Engineer: The target is a CRM domain-containing protein from Fusobacteriota: MKLNSKQRDFLRKEAHDLDPIVRIGKDGMSHNLVESFLQAIESRELIKVKILQNSEVDKKEVAFELAEKTGSELVGIIGKTLIFYKENKDNPVVSEVLKKI

The starting antibody Fv, with its heavy chain (HC) and light chain (LC) each numbered sequentially, is: VH: EVQLVQSGAEVKKPGASVKVSCKASGYSFTRNSMHWVRQAPGQGLEWIGGILPTIGVAKYRQKFQGRVTMTADTSTSTVYMELSSLRSEDTAVYYCARKNFPNKDKPTITGFNVWGQGTLVTVSS VL: DVQVTQSPSSLSASVGDRVTITCRSSQSLLDFRGRNWLSWYLHKPGKAPQLLIYEASNRASGVPDRFSGSGSGTDFTLTISSLQPEDFATYYCMQSYSKNKTFGQGTKVEIK

Here is the predicted structure of the unmutated complex.
Amino acid sequence: MKLNSKQRDFLRKEAHDLDPIVRIGKDGMSHNLVESFLQAIESRELIKVKILQNSEVDKKEVAFELAEKTGSELVGIIGKTLIFYKENKDNPVVSEVLKKI
Amino acid sequence: EVQLVQSGAEVKKPGASVKVSCKASGYSFTRNSMHWVRQAPGQGLEWIGGILPTIGVAKYRQKFQGRVTMTADTSTSTVYMELSSLRSEDTAVYYCARKNFPNKDKPTITGFNVWGQGTLVTVSS
Amino acid sequence: DVQVTQSPSSLSASVGDRVTITCRSSQSLLDFRGRNWLSWYLHKPGKAPQLLIYEASNRASGVPDRFSGSGSGTDFTLTISSLQPEDFATYYCMQSYSKNKTFGQGTKVEIK
Repeated sequence: MKLNSKQRDFLRKEAHDLDPIVRIGKDGMSHNLVESFLQAIESRELIKVKILQNSEVDKKEVAFELAEKTGSELVGIIGKTLIFYKENKDNPVVSEVLKKI
Repeated sequence: EVQLVQSGAEVKKPGASVKVSCKASGYSFTRNSMHWVRQAPGQGLEWIGGILPTIGVAKYRQKFQGRVTMTADTSTSTVYMELSSLRSEDTAVYYCARKNFPNKDKPTITGFNVWGQGTLVTVSS
Repeated sequence: DVQVTQSPSSLSASVGDRVTITCRSSQSLLDFRGRNWLSWYLHKPGKAPQLLIYEASNRASGVPDRFSGSGSGTDFTLTISSLQPEDFATYYCMQSYSKNKTFGQGTKVEIK
């Protein structure tokens, strides 16, 4: 599904009150990170990923890799927080509201 | 049908910069990444980097870090690659290529499945 | 970076021959969902590269069924079951598992 600018703004606003449930630490990009990311986003459709203070990863590189590997839409980078959206047609949460915008 | 059309050949002197464009036609930048690949004479294919066009986030191979910049203009469906501080070793054909994101719900070709026609950049003194 | 190495670097074959090209990766390209992040490309002088195989074994759209890919983890094979005149080209594998994408050095297929 193509996201327009209004839909991206909506997703960023909806993410404001979410707690980050995926964290990137010293190990950076790993199998465990990608697996945890997919489990989280596929059940929730919209998640925040937090890059921990002691991590040496480049936030833009990690955001690129997560989007490309998981088929998720990067909708924002705010400080060390990355915001991703991925529609799950089998268990819609945010996507039903998003389609009406 | 999706097509990628690149800007024309360039001749440059060492130390100059070049900016190559790649215009997507047929549809927009959704759910894909755009990549740049080059081939120098007598050499194999070399990946340079990629960009997520909808948000302008780019990733570069370390070899090119500091010399390459990738940008996107969503209003014209165009991505750009700029390579600075050119050397004779940068003489190559430069290709843009599109990569689709994987999709759990339907089969998706996830390799570099759409390529531009290539842009010859020649760096000579 | 993950390195991929092709074998052979070149080969000579006749139309109708079965051709096999191998690609070996320095690290496993298999993800936790069972996908292998390896693709195969055909490249002729003066033309853009063409995707043949993605995710190790899936033919891209419009690719003839004489092209097949196999393998998993670190060892991958491209097979052309019956070489045609249009198949004389250089073939590349590419890994897209790691943050840097890397191509093999290429395999040039020449007519005998």

Analyst: All structures and binding outcomes here come from a prediction model, not from measurement.

Engineer: The first variant combines HC I55M and LC F32V. HC Ile55 rests against target Leu74 and Val75, and LC Phe32 against target Val34, Glu35 and Leu38. What happens?

Analyst: It is predicted to bind better and becomes the parent sequence. HC Met55 keeps both contacts and adds target Gly76. LC Val32 meets target His31 instead, and LC Arg33 gains a salt bridge to target Glu35. Flexible methionine may follow the target's strand better, but either mutation could be responsible.

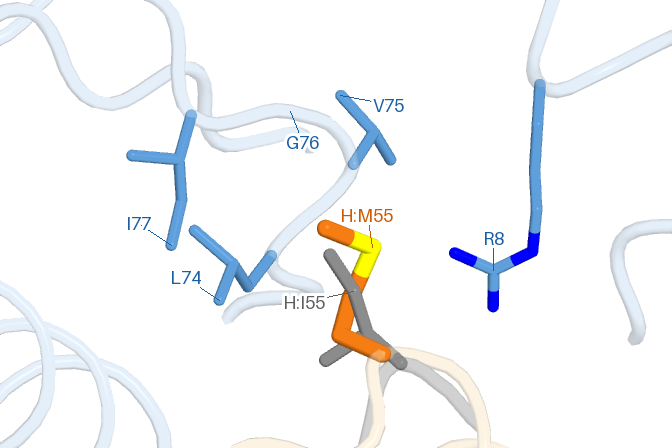
HC I55M near target Leu74, Val75 and Gly76, with the old side chain gray, the new one orange and target residues blue. Each close-up shows one of several predicted models, with close polar atoms joined by dashes; the description keeps to bonds found in a majority of the models.

Engineer: What about HC M55F with LC Y97F? HC Met55 lies along that strand, and LC Tyr97 hydrogen-bonds to target His31 and, through its backbone, Lys69.

Analyst: Predicted affinity decreases, so the parent sequence stays. HC Phe55 extends to target Ile77 and LC Phe97 keeps both partners, but HC Thr30 and Thr54 lose contacts with target Lys2 and Glu73. Extra reach may come at a cost nearby.

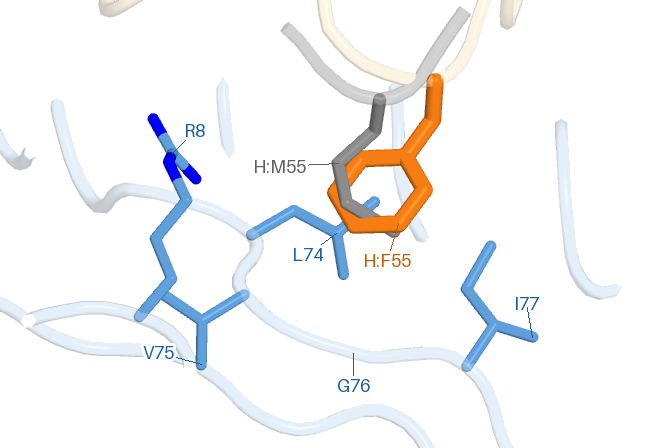
HC M55F beside target Leu74 through Ile77.

Engineer: And HC L52D with LC K101L? HC Leu52 touches target Phe64 and Ala67, while LC Lys101 forms a salt bridge with target Glu68.

Analyst: By the model, this variant is far less likely to bind, and it has no reliable placement. Putting a charge against a hydrophobic patch and removing a salt bridge could both hurt.

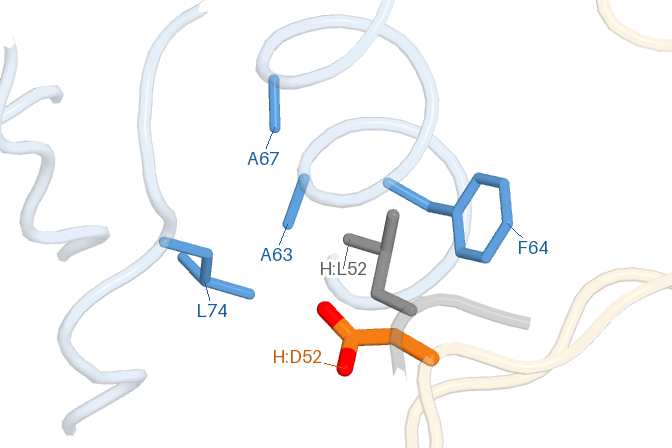
HC L52D with target Phe64, Ala67 and Leu74.

Engineer: Suppose HC M55F comes with HC D105L. The methionine covers target Leu74 through Gly76, and the aspartate sits near the similarly charged target Asp90.

Analyst: The pair is predicted to bind much more weakly. HC Phe55 keeps the strand contacts, HC Leu105 finds no lasting partner, and HC Val57 leaves target Leu74. Any relief from charge repulsion seems to be outweighed.

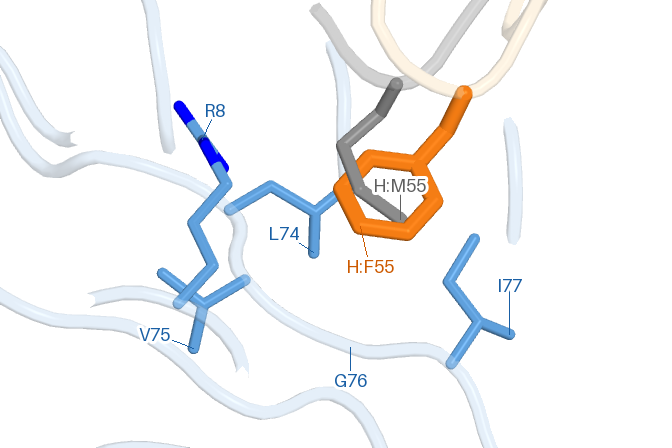
HC M55F near target Leu74, Val75 and Gly76.

Engineer: How does HC L52F fare alone, replacing the leucine against target Phe64 and Ala67?

Analyst: It is predicted to be very damaging, and the model cannot settle on a complex. Phenylalanine is still hydrophobic, so the likely problem is a ring too bulky or rigid for the space.

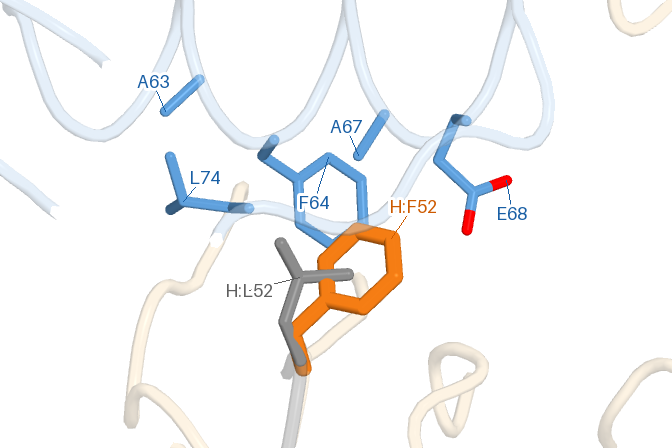
HC L52F with target Phe64, Ala67, Glu68 and Leu74.

Engineer: Next is HC R31K with LC D31N. The arginine's backbone hydrogen-bonds to target Glu73, and the aspartate only grazes target His31.

Analyst: Predicted affinity decreases sharply. HC Lys31 bonds to the backbone of target Gly71, LC Asn31 has no stable contact, and HC Thr30 leaves target Lys2. These shifts do not clearly explain so large a loss from conservative mutations.

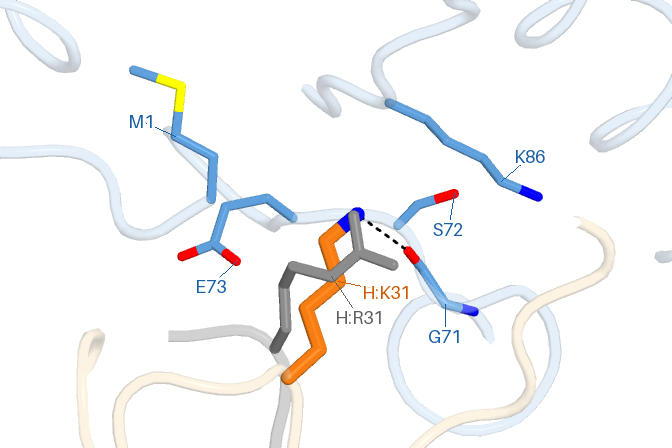
HC R31K near target Gly71, Ser72 and Glu73.

Engineer: What of HC F101R with LC L30F? HC Phe101 lies on target Ala67, Glu68 and Gly71, and LC Leu30 brushes target His31.

Analyst: This variant is predicted to bind far worse. HC Arg101 only skims target Gly71 and Glu73, LC Phe30 holds no contact, and LC Lys101 loses its salt bridge. The end of this target helix probably suits a flat ring, though the two mutations are not separated.

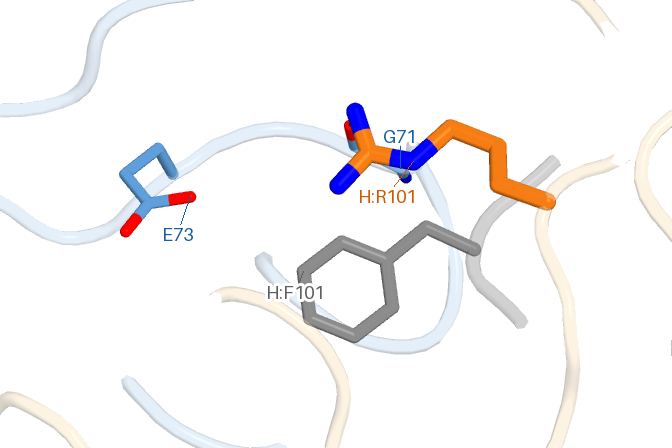
HC F101R near target Gly71 and Glu73, with the old binder laid onto the new pose.

Engineer: And HC T30S with HC K99L? The threonine touches target Lys2, and the lysine just reaches target Glu68.

Analyst: They are predicted to be tolerated, with about the same binding, and are not carried forward. HC Leu99 rests against target Glu68, while HC Ser30 lightly touches target Lys2 and Glu73. Small gains and losses elsewhere may cancel.

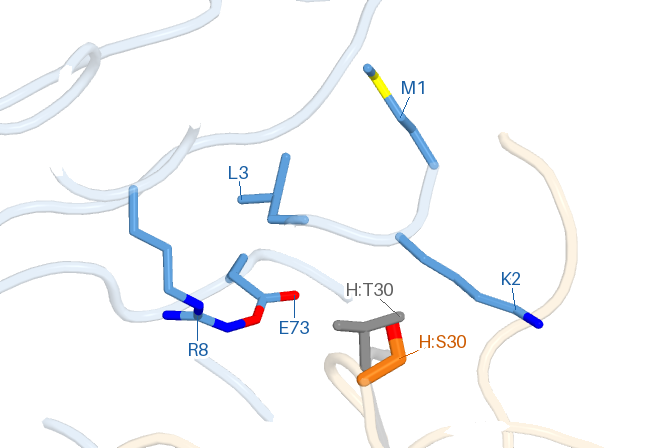
HC T30S near target Lys2, Leu3 and Glu73.

Engineer: Consider HC G50Y with LC L30I. The glycine has marginal contact with target Phe64, as the leucine does with target His31.

Analyst: Binding is much less likely, by the model, and no dependable arrangement emerges. I suspect tyrosine needs room that glycine leaves for target Phe64, although the LC mutation may contribute.

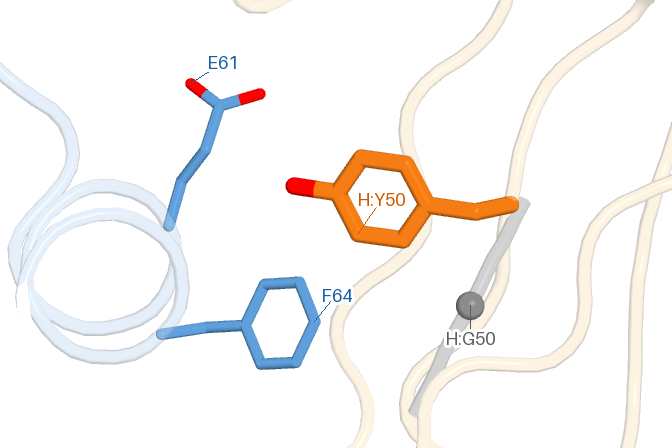
HC G50Y with target Glu61 and Phe64.

Engineer: What does HC G50L do alone at that spot beside target Phe64?

Analyst: It is predicted to bind far more weakly. The antibody sits differently, and HC Leu50 makes no consistent contact. That suggests added bulk here obstructs the original fit.

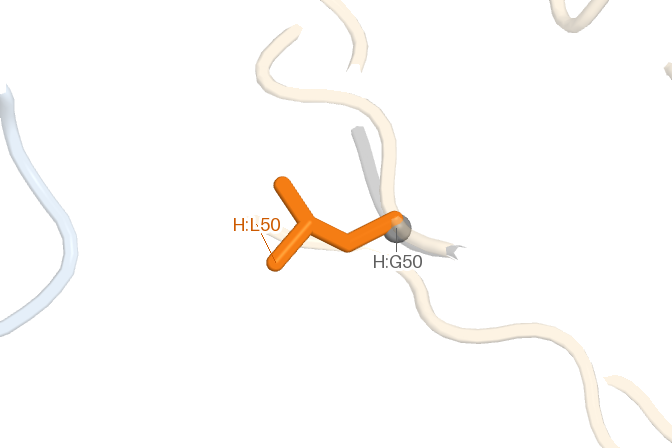
HC G50L with the old binder laid onto the new pose and no target residue close enough to draw.

Engineer: And HC M55F by itself, replacing the methionine along target Leu74 through Gly76?

Analyst: Predicted affinity decreases greatly. The ring touches the same residues, but HC Thr30, Thr54 and Val57 lose contacts with target Lys2, Glu73 and Leu74, respectively. A rigid ring may displace its neighbors where methionine adapts, which fits all three variants carrying it.

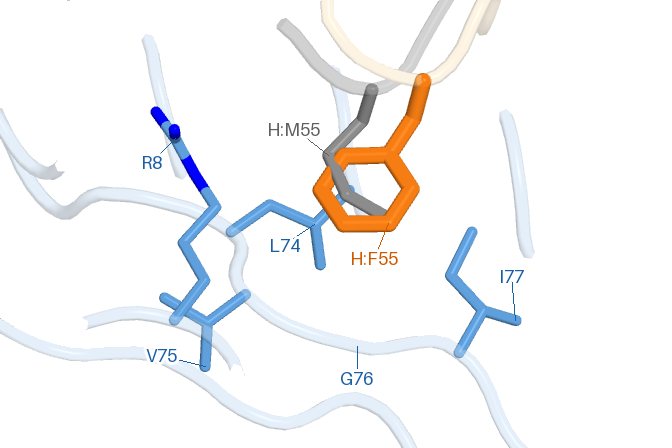
HC M55F with target Arg8 and Leu74 through Ile77.

Engineer: How about HC G50W with HC L52S? Both old residues border target Phe64, and the leucine also meets target Ala67.

Analyst: The combination is predicted to be severely damaging, leaving no trustworthy pose. Shrinking one side chain apparently does not make up for enlarging the other, and serine also gives up hydrophobic surface.

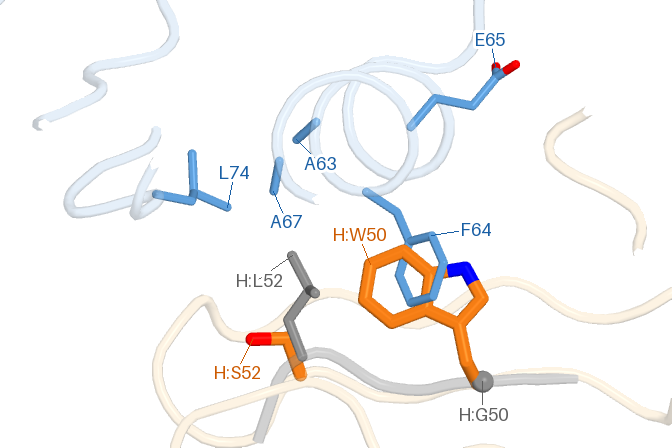
HC L52S and HC G50W laid onto the earlier design's pose, near target Phe64, Ala67 and Leu74.

Engineer: Then HC R31I with HC V57E? The arginine's backbone bonds to target Glu73, and the valine sits against target Lys60 and Leu74.

Analyst: It is predicted to bind much worse, and its position on the target is uncertain. Glutamate might pair with target Lys60, but it is probably a poor neighbor for Leu74. Losing the arginine may matter too.

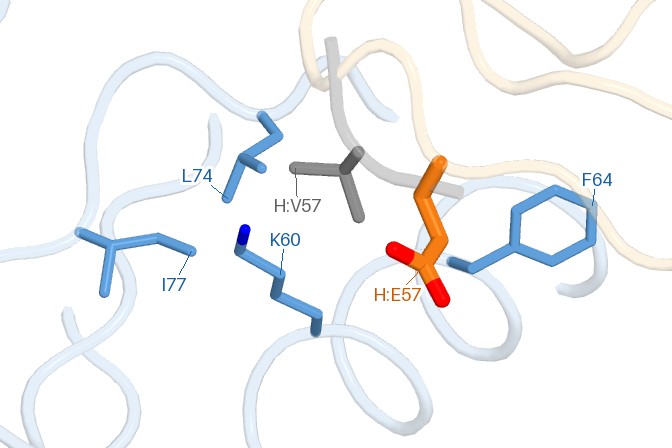
HC V57E with target Lys60, Phe64 and Leu74.

Engineer: What if HC T30S is paired with LC K101Y? The threonine contacts target Lys2, and the lysine has its salt bridge to target Glu68.

Analyst: This variant is predicted to bind more tightly and becomes the parent sequence. HC Ser30 still touches target Lys2 and hydrogen-bonds to target Glu73 and the Leu3 backbone, while HC Thr54 gives up its bond to that glutamate. LC Tyr101 hydrogen-bonds to target Glu68, so a neutral donor appears sufficient there. The new bonds plausibly help, but neither mutation can be credited alone.

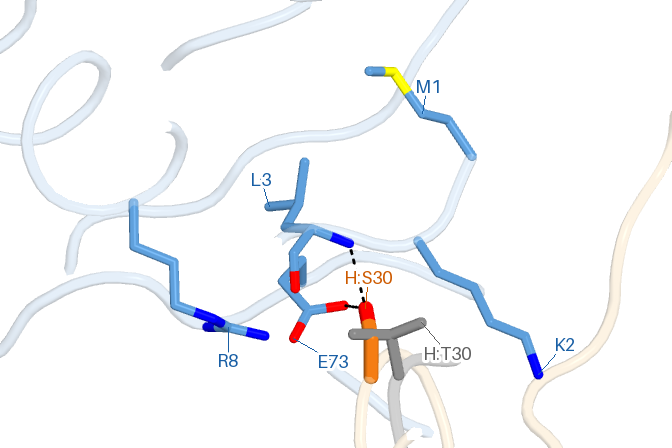
HC T30S beside target Lys2, Leu3, Arg8 and Glu73.

Engineer: On that parent sequence, HC Leu52 touches target Phe64 and Leu74. What does HC L52M do?

Analyst: Predicted affinity is essentially unchanged, so leucine stays. Methionine keeps both contacts and adds target Ala67, while HC Ser33 and Thr54 lose hydrogen bonds to target Glu68 and Arg8. The patch seems to accept aliphatic side chains of about this size.

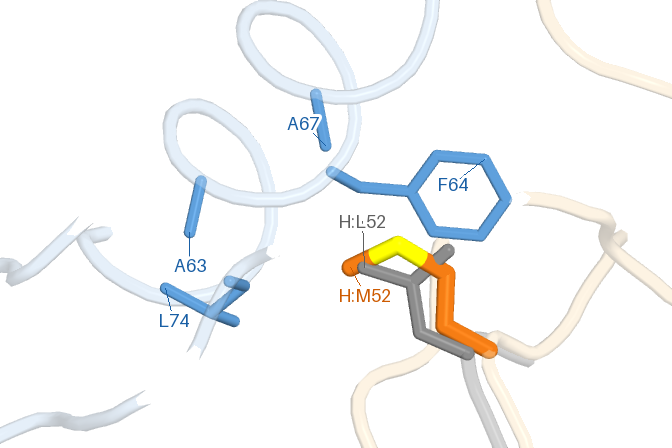
HC L52M near target Phe64, Ala67 and Leu74.

Engineer: And HC G50E, where glycine lies just within reach of target Phe64?

Analyst: The model makes it far less likely to bind and gives no convincing complex. Crowding would fit every replacement tried here, and a buried charge may add to the cost.

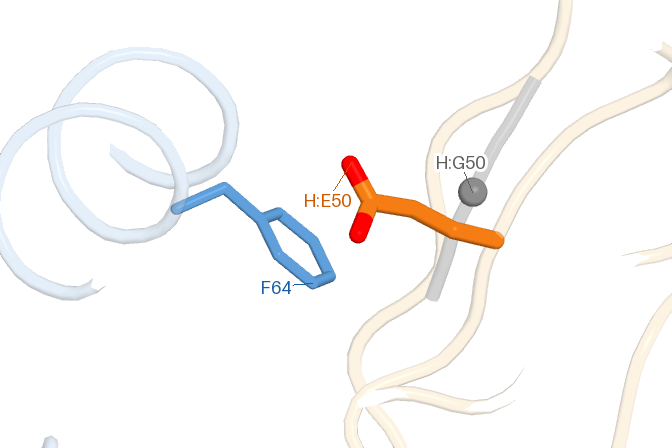
HC G50E with target Phe64.

Engineer: What about HC I109E? That CDR-H3 isoleucine has no persistent contact with the target.

Analyst: It is predicted to be advantageous and joins the parent sequence. The glutamate makes no lasting contact either, though HC Ser30 gains a backbone hydrogen bond to target Lys2. The contacts offer no direct explanation.

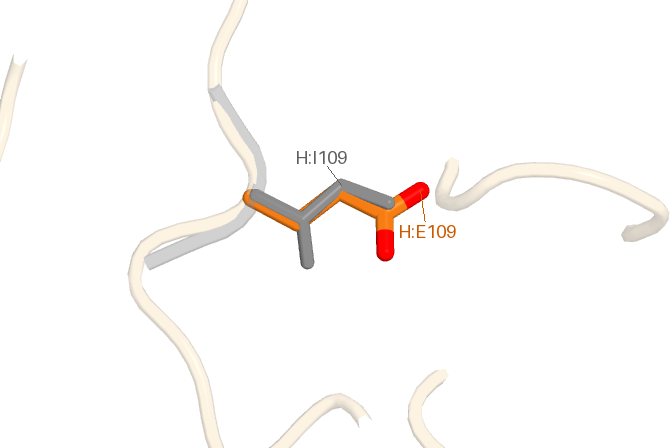
HC I109E, with no target residue close enough to draw.

Engineer: How do HC P102W and LC V32Y fare together? The proline rests on target Gly71, and the valine on target His31 and Val34.

Analyst: They are predicted to bind worse and are not kept. HC Trp102 lies against target Lys69 and Thr70 and forms a backbone bond with Glu68, while LC Tyr32 meets target His31 and Glu35. New salt bridges appear, but HC Ser30 and Arg31 lose hydrogen bonds to target Lys2, Leu3 and Gly71. The larger rings may shift CDR-H1 out of place.

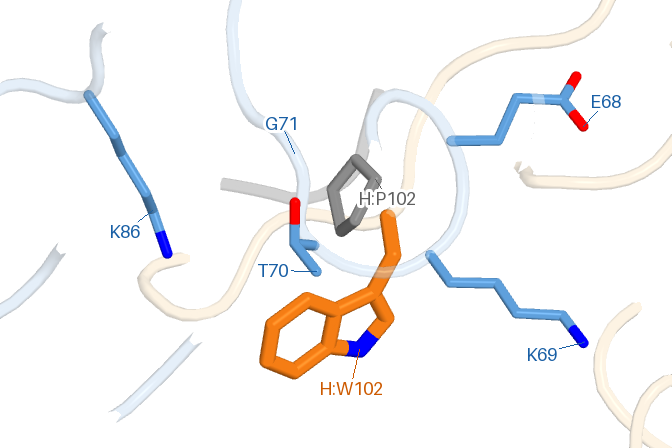
HC P102W near target Glu68, Lys69, Thr70 and Gly71.

Engineer: Which design is best overall?

Analyst: The one carrying HC T30S, I55M and I109E with LC F32V and K101Y. It is predicted to bind far better than the start, with a confidently modelled interface. Its sequence is: VH: EVQLVQSGAEVKKPGASVKVSCKASGYSFSRNSMHWVRQAPGQGLEWIGGILPTMGVAKYRQKFQGRVTMTADTSTSTVYMELSSLRSEDTAVYYCARKNFPNKDKPTETGFNVWGQGTLVTVSS VL: DVQVTQSPSSLSASVGDRVTITCRSSQSLLDVRGRNWLSWYLHKPGKAPQLLIYEASNRASGVPDRFSGSGSGTDFTLTISSLQPEDFATYYCMQSYSKNYTFGQGTKVEIK

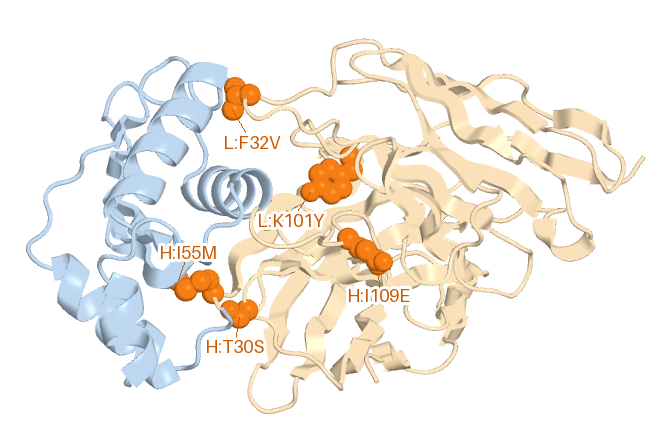
The whole final complex, with the target pale blue, the binder pale orange and side chains that differ from the start as orange spheres.

Engineer: What does this target want from a binder?

Analyst: The predictions favor a closely fitted hydrophobic center. That means leucine or methionine at HC 52 against target Phe64 and Leu74, methionine at HC 55 along target Leu74 through Gly76, and glycine at HC 50. They also support keeping HC Phe101 over target Ala67 and Gly71, and HC Val57 by target Lys60, though that evidence comes from paired mutations.

Around this center, the favored design supplies polar partners. HC Ser33, HC His35 and LC Tyr101 hydrogen-bond to target Glu68, while HC Ser30 and Arg31 engage target Glu73 and nearby backbone. LC Arg33 pairs with target Glu35 and Glu42, and LC Lys99 with target Glu61. Glutamate is favored at HC 109 without an evident contact.

The predictions argue against bulk at HC 50, phenylalanine at HC 52 or 55 and, less certainly, new charges in the hydrophobic center. They also discourage adding contacts at the expense of those the neighboring loops already make.